# Shaping a minibinder interface on a fungal tautomerase-family protein

The starting design is a helical minibinder of 68 residues. It lays helices 1 and 3 against a helix and the following C-terminal loop of its target, a tautomerase cis-CaaD-like domain-containing protein from Marasmiineae.

Target sequence: MPFHRFYIPHGLYSPCDKRSIAEAVTDVYVKVGLPRFYVVVNFIEVSEENFYVSGKSSTDFVRISIHHIARHLPSRERKRDFMQRYEKAIEPFTKGRGIRWEIQVAEMDRDLWNENGISPPPGGSDGEILWRKLDRAIPYSTEHLELR

Starting design: SDPFTSEKIDEIIDEVIEIFEESEDEEEIIERFEKLMEKYDKEMGEKQKQMIRNIFKILLYNYRLENQ

This is the structural model for those sequences.
């Protein structure tokens, strides 16, 4: 599950901006075959008195915290490629707005992850393909694949 | 290498899903799936056939749960 938390100064992004960002972020993962519903984006508005950068209140900095669970990147090269593609997807709302921003990705333990009470199928598996097609979680256990 | 493109296999998966959406009972589901596999038999690689069968098995299992 790609979980995205955008910590934003109060009012920096409009409702339309938020929708466009969420769509652009979702597209990054759909292009690599993840189910759309895996992508969750929260916007957390932080008041000026609660947002500090360099020890000073800031109204022009966005902090982006990302958890990757479904798939991990196996090398520095793959990680840098992902970061470039992600930066490109959100560029209109970061560099294109003349603000400062920071992105950090944490890779999480997929064995501590459920979707609607189900341990998700391995990346690239037939179960994941079906979850992508249905855009919802269903039972897919390999024990269920041995039909008579 | 696989005889079908990933786009064509994706379309075949959609056909399998449609069988479950359109059919009235399990007998029809099984019959339509067997015809689908026969239709593409000479054009699918063995790995592609196994993927389609696995997806069918998952869907059939869930169909049976919902229609107990």
């Amino acid at each position: 599950m790609p979980f995205h938390r955008f910590y934003i100064p109060h009012g920096l992004y409009s409702p339309c901006d938020k929708r466009s960002i969420a769509e652009a972020v979702t597209d990054v993962y759909v292009k690599v075959g993840l189910p759309r519903f895996y992508v969750v984006v929260n916007f957390i508005e932080v008041s000026e008195e609660n947002f500090y950068v360099s020890g000073k209140s800031s109204t022009d900095f966005v902090r982006i915290s990302i958890h990757h669970i479904a798939r991990h990147l196996p090398s520095r090269e793959r990680k840098r490629d992902f970061m470039q593609r992600y930066e490109k997807a959100i560029e209109p709302f970061t560099k294109g707005r003349g603000i400062r921003w920071e992105i950090q990705v944490a890779e999480m333990d997929r064995d501590l992850w459920n979707e609607n009470g189900i341990s998700p199928p391995p990346g690239g598996s037939d179960g994941e393909i079906l979850w992508r097609k249905l855009d919802r979680a269903i039972p897919y256990s390999t024990e269920h694949l041995e039909l008579r | 290498s696989d005889p079908f493109t990933s786009e064509k296999i994706d379309e075949i998966i959609d056909e399998v899903i449609e069988i479950f959406e359109e059919s009235e009972d399990e007998e029809e589901i099984i019959e339509r799936f067997e015809k689908l596999m026969e239709k593409y038999d000479k054009e699918m690689g063995e790995k592609q056939k196994q993927m389609i069968r696995n997806i069918f098995k998952i869907l059939l299992y869930n169909y049976r749960l919902e229609n107990q």

On binder helix 1, D10 and D14 form salt bridges with target K133, while I13 and I17 pack against it. On helix 3, I55, I58 and L59 gather around target L130, N54 hydrogen-bonds to target D126, and N62 to the backbone of target P139.

All structures and effects on binding here come from computation, not experiment. Each variant is compared with the working design, the best one so far. Residues belong to the binder unless marked as the target's.

## The N-terminal loop and helix 3

Variant 1. What does T5->P do in the binder's N-terminal loop?

Prediction: The modelled interaction gets stronger. T5 has no lasting contact, whereas proline rests on target I129, and neighbouring F4 settles onto target K31, V32 and G33. D10 loses a salt bridge to target R132. Proline restricts the backbone, which may hold the loop in a shape suited to packing. P5 enters the working design.

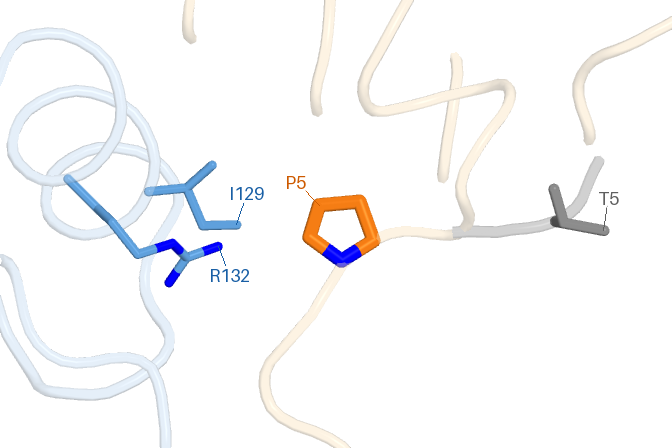
T5->P near target I129 and R132, with the old binder laid onto the new pose, the old side chain gray, the new one orange and target residues blue. Here and below, any dashes link polar atoms that lie close in one sampled model; the text counts only contacts that most of the models share.

Variant 2. What follows from D2->N in the loop, with K47->E and Q50->R in helix 3?

Prediction: The mutations are predicted to be tolerated, without gain. Q50 only grazes target D126, while R50 forms a salt bridge with target E146. Positions 2 and 47 make no steady contact before or after. The working design stays as it is.

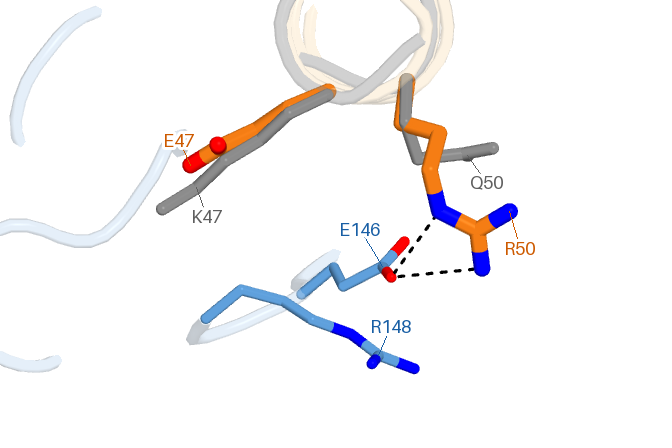
Q50->R and K47->E with target E146 and R148.

## The face formed by helices 1 and 3

Variant 3. How does the design respond to F4->E, I17->Y, M51->H and N54->R?

Prediction: It becomes a far poorer predicted binder, with no reliable placement on the target. Charged or more polar groups replace F4 on the target's K31–G33 patch, I17 on target L130, K133 and L134, and M51 on target D126 and I129. The hydrogen-bonding N54 goes too, so any of these changes could be responsible.

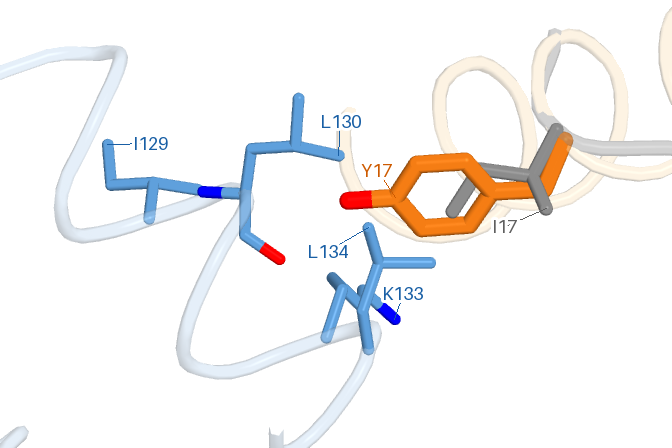
I17->Y laid onto the earlier pose, near target L130, K133 and L134.

Variant 4. What about D10->W, K47->H, N54->Y and N62->F?

Prediction: The predicted effect is strongly negative, and the binder's position becomes uncertain. Large rings replace the small polar groups that bond to target K133, D126 and P139. Crowding and lost polar bonds are both plausible causes.

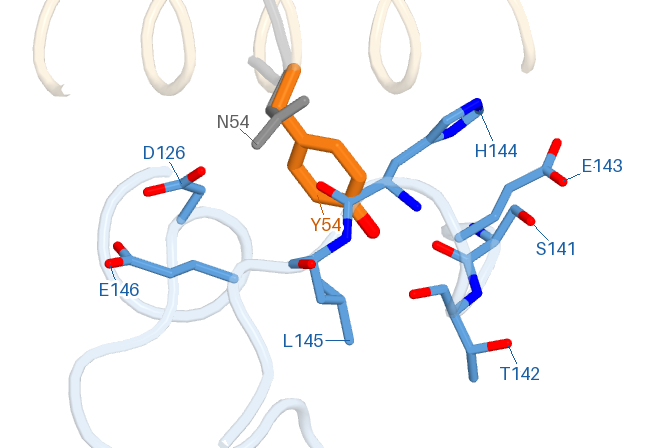
N54->Y laid onto the earlier pose, near target D126 and S141 through E146.

Variant 5. How do D10->Q, I17->W and M51->Y fare together?

Prediction: They are predicted to impair binding severely, and no dependable complex emerges. Glutamine lacks the charge that pairs D10 with target K133, and the aromatic rings may not fit where I17 and M51 lie against the target helix.

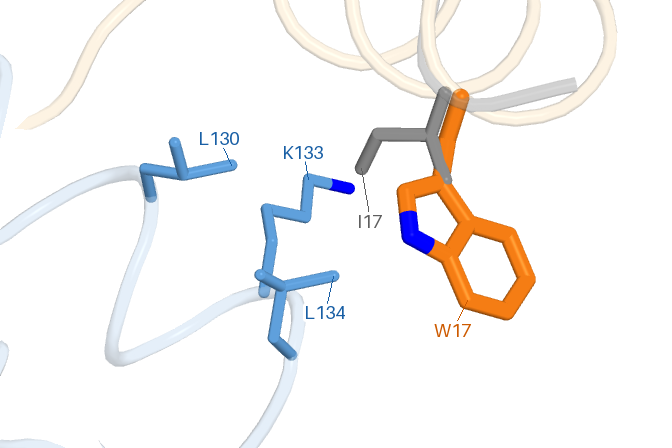
I17->W laid onto the earlier pose, beside target L130, K133 and L134.

Variant 6. What is the effect of F4->D, D14->W, Q50->H and I58->L?

Prediction: The modelled interaction gets weaker. D4 leaves the patch that F4 covers, and W14 packs against target K133 without the salt bridge. H50 gains a hydrogen bond to target E146, while L58 keeps target L130 but trades target Y140 for D126 and H144. The losses at positions 4 and 14 may outweigh the gains, though neither is tested alone.

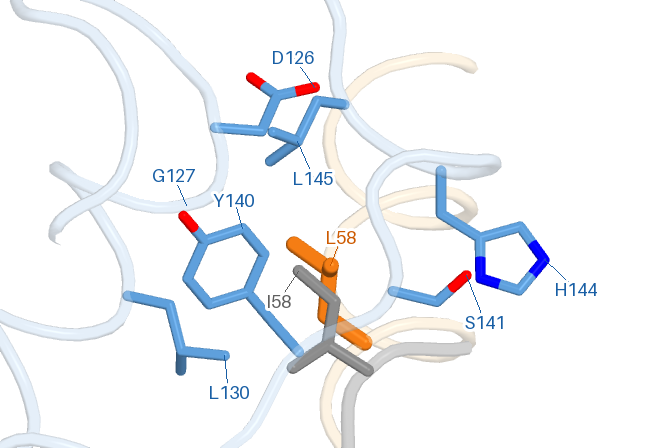
I58->L among target D126, L130, Y140 and H144.

Variant 7. What happens with F4->Y, I55->W, Y61->I and L65->F?

Prediction: The set is predicted to be very damaging, leaving no trustworthy pose. In the working design, I55 sits on target L130 and Y61 on target P139. Tryptophan may overfill the first site, and isoleucine offers no flat ring to the second.

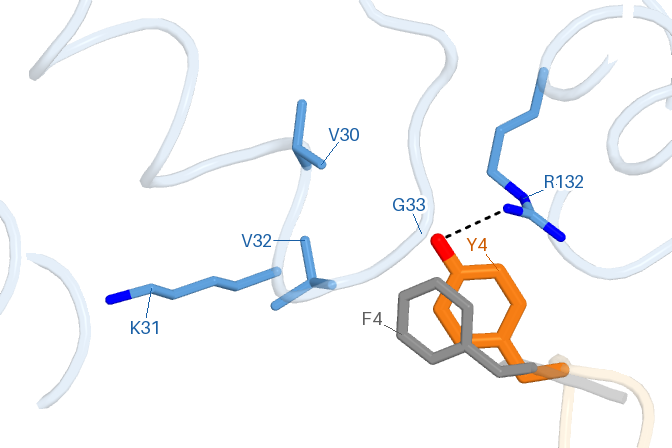
F4->Y beside target V30 through G33 and R132.

Variant 8. How do D10->L, I17->Y and Y61->Q affect the complex?

Prediction: The modelled interaction gets much weaker, and the binder cannot be placed with confidence. The mutations remove a charge facing target K133 and the ring on target P139. They also put an aromatic residue at position 17, as in variants 3 and 5, which makes bulk there a suspect.

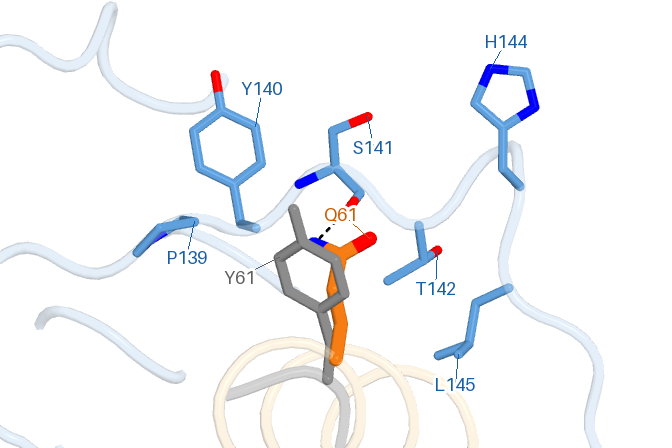
Y61->Q near target P139, Y140 and S141.

## Around target D126

Variant 9. What comes of P3->A, M51->R and I55->V?

Prediction: This is a poorer predicted binder. R51 forms salt bridges with target D126 and E146, and V55 still reaches target L130. However, A3 loses proline's contacts with target V32 and G33, and F4 slips off target K31, V32 and R132. The new charge pairs apparently do not repay the loosened loop.

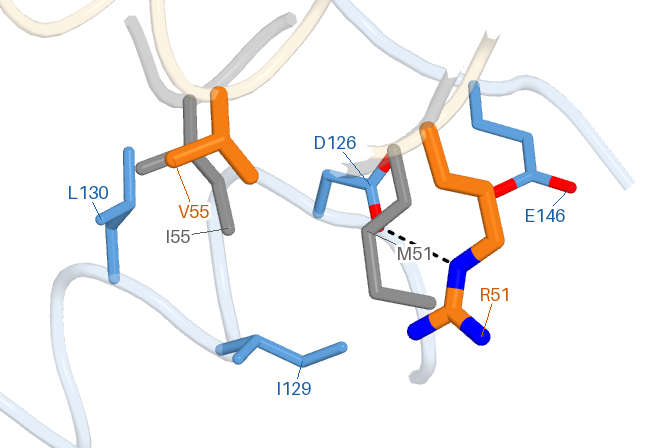
M51->R and I55->V with target D126, I129, L130 and E146.

Variant 10. What does N54->K do alone?

Prediction: It is predicted to impair binding. Lysine swaps the hydrogen bond to target D126 for a salt bridge, and M51 loses contact with target I129. The short, neutral amide seems to fit here better than a long side chain, even one of complementary charge.

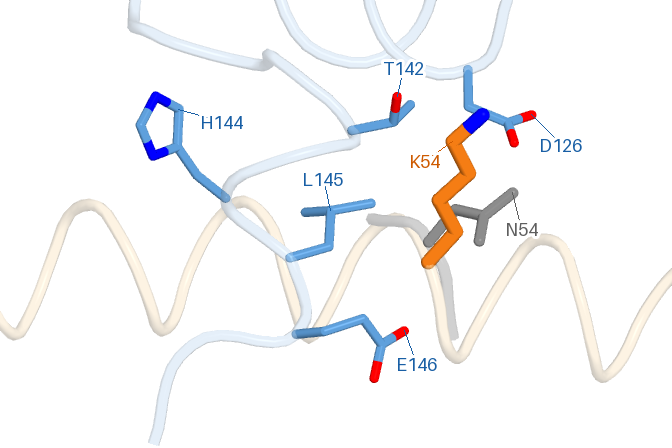
N54->K near target D126, H144 and E146.

## Helix 1 and target K133

Variant 11. What is the effect of I13->S?

Prediction: The predicted effect is negative and large. Serine still touches target K133 and adds a hydrogen bond to it, D10 gains polar contacts, and M51 leaves target I129. These contacts do not explain so large a drop. Isoleucine's nonpolar bulk may shield the interface or support the binder's fold.

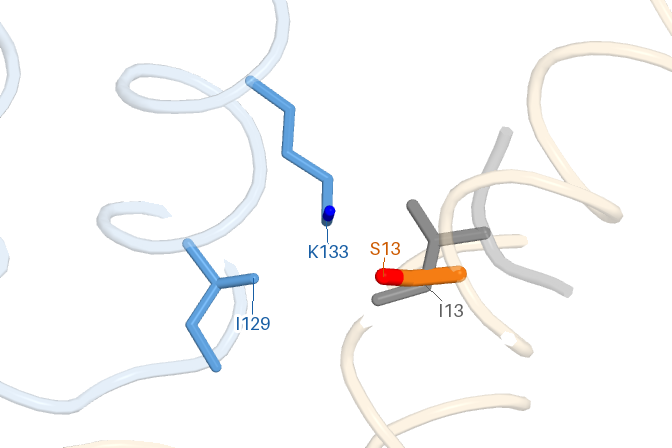
I13->S beside target I129 and K133.

Variant 12. And what of D10->S, one turn away?

Prediction: Predicted binding is essentially unchanged. The salt bridge with target K133 gives way to hydrogen bonding with the same residue, including through the backbone. The charge at position 10 therefore appears dispensable. The working design keeps D10.

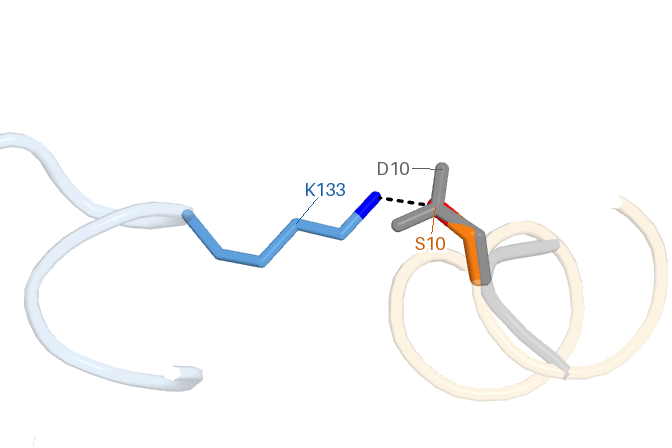
D10->S beside target K133.

Variant 13. How do D10->M, I17->V and I55->M fare?

Prediction: They are predicted to be tolerated, with no advantage, and are not carried forward. M10 only brushes target K133, and V17 keeps target L134 while losing target L130 and K133. M55 extends from target L130 onto D126 and I129, which may compensate.

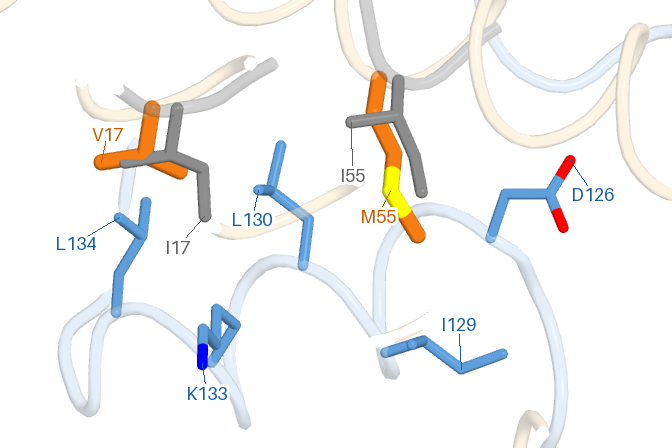
I55->M and I17->V with target D126, I129, L130, K133 and L134.

## Helix 3 and the target's C-terminal loop

Variant 14. What follows from F4->W, I17->M, Q50->Y and I58->L?

Prediction: The result is a much poorer predicted binder. W4 retains only target R132, M17 loses target L130, and M51 comes away from target D126 and I129. Y50 hydrogen-bonds to target E146, and L58 shifts as in variant 6. Packing lost at several sites probably dominates.

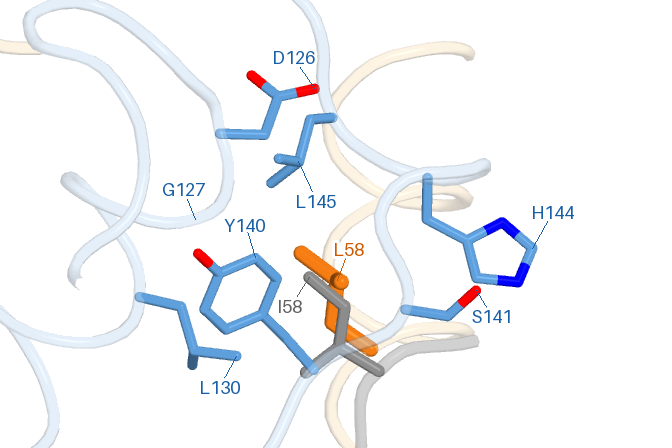
I58->L near target D126, L130, Y140 and H144.

Variant 15. What do D10->W, I13->Q and N62->L do together?

Prediction: They are predicted to be highly damaging, and no convincing bound arrangement is found. Leucine's side chain cannot reproduce N62's hydrogen bond to target P139, nor tryptophan D10's salt bridge. A polar residue at position 13 echoes variant 11, but its share is unknown.

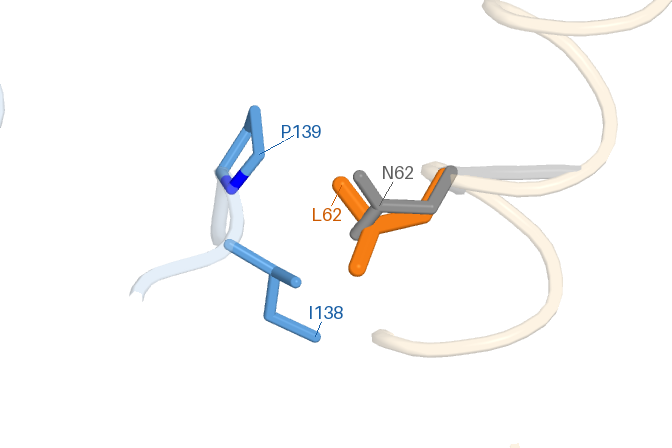
N62->L laid onto the earlier pose, beside target I138 and P139.

Variant 16. How does the design respond to D10->S, M51->L, K57->M and I58->L?

Prediction: The combination is predicted to improve binding. L51 trades target I129 for R148, M57 meets target H144 where K57 has no steady partner, and L58 contacts target D126, L130, H144 and L145. Y61 gains target S141 and L65 gains target P139, although N62 loses its hydrogen bond.

Broader packing along the target loop is a likely reason. D10->S is neutral alone, and I58->L also occurs in poorer variants, so the credit belongs to the set. All four mutations enter the working design.

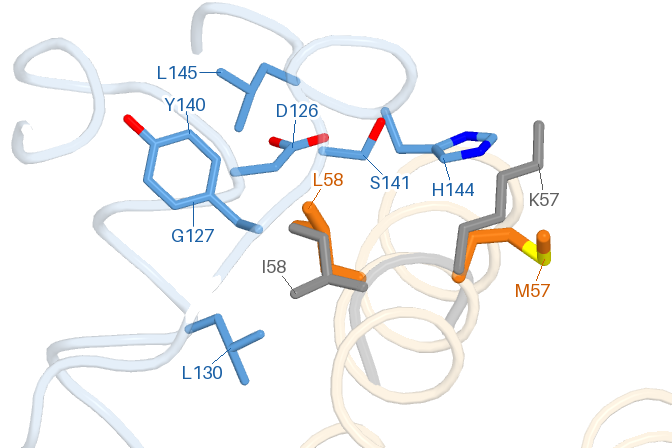
I58->L and K57->M with target D126, L130, H144 and L145.

Variant 17. What happens with S1->D, L51->F, Y61->Q and L65->Y?

Prediction: The modelled interaction gets far weaker. Position 1 remains marginal, and F51 adds target I129. But Q61 keeps only target S141 from tyrosine's P139–S141 footprint, Y65 leaves target P139, and L58 loses target L145. This suggests that helix 3 has lost much of its hold on the loop.

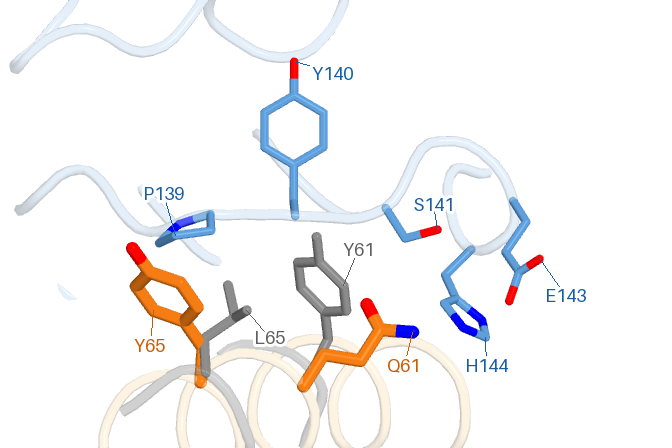
Y61->Q and L65->Y near target P139, Y140 and S141.

Variant 18. What is the effect of K47->E, Q50->R and L58->M?

Prediction: The predicted effect is positive. E47 and R50 turn glancing contacts into salt bridges with target R148 and E146, respectively. M58 gives up target H144 but adds target G127 and Y140, and P3 returns to target V32 and G33.

Variant 2 includes the same charge changes without gain, but there E47 finds no partner. The altered surroundings, the flexible methionine or both may account for the difference. All three mutations are kept.

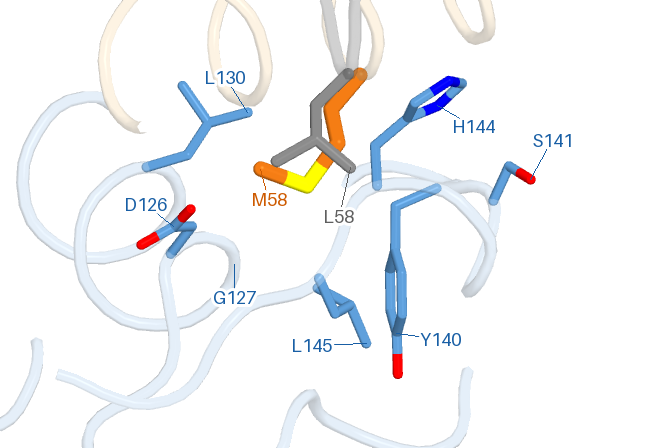
L58->M among target D126, G127, L130, Y140 and L145.

## The whole interface

Variant 18 is the best design overall and a far better predicted binder than the start, with a confidently modelled interface. It carries T5->P, D10->S, K47->E, Q50->R, M51->L, K57->M and I58->M.

Final design: SDPFPSEKISEIIDEVIEIFEESEDEEEIIERFEKLMEKYDKEMGEEQKRLIRNIFMMLLYNYRLENQ

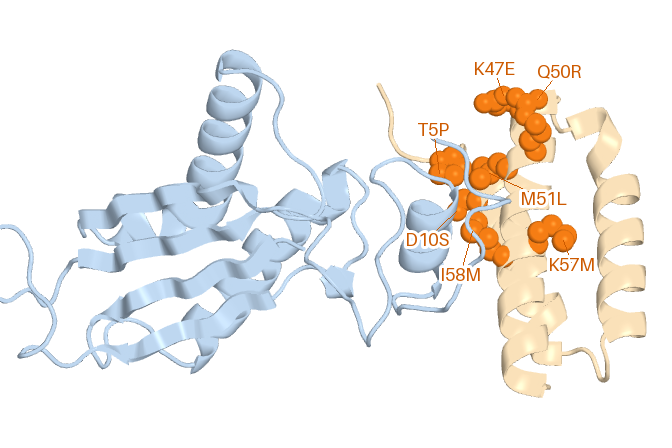
The final complex, with the target pale blue, the binder pale orange and side chains that differ from the start as orange spheres.

In the binder's N-terminal loop, the predictions favor proline at position 5 on target I129, with P3 and F4 covering target K31–G33. On helix 1, they favor nonpolar I13 against target K133 and a compact aliphatic residue at position 17 on target L134. D14 keeps its salt bridge to target K133, while position 10 needs no charge.

On helix 3, they favor a small amide at position 54 for target D126, surrounded by nonaromatic hydrophobic residues at 51, 55, 57 and 58 that cover target D126, L130 and the loop beyond. Y61 and L65 lie over target P139, and acidic E47 and basic R50 complement target R148 and E146. Most of these preferences rest on combined mutations.

The clearest things to avoid are serine at position 13 and lysine at 54, each predicted to be damaging alone. Replacements of F4 or Y61, and aromatic residues at 17, 51 or 55, appear only in poorer predicted binders, though always alongside other mutations. Added salt bridges accompany a predicted gain only where the surrounding packing is preserved.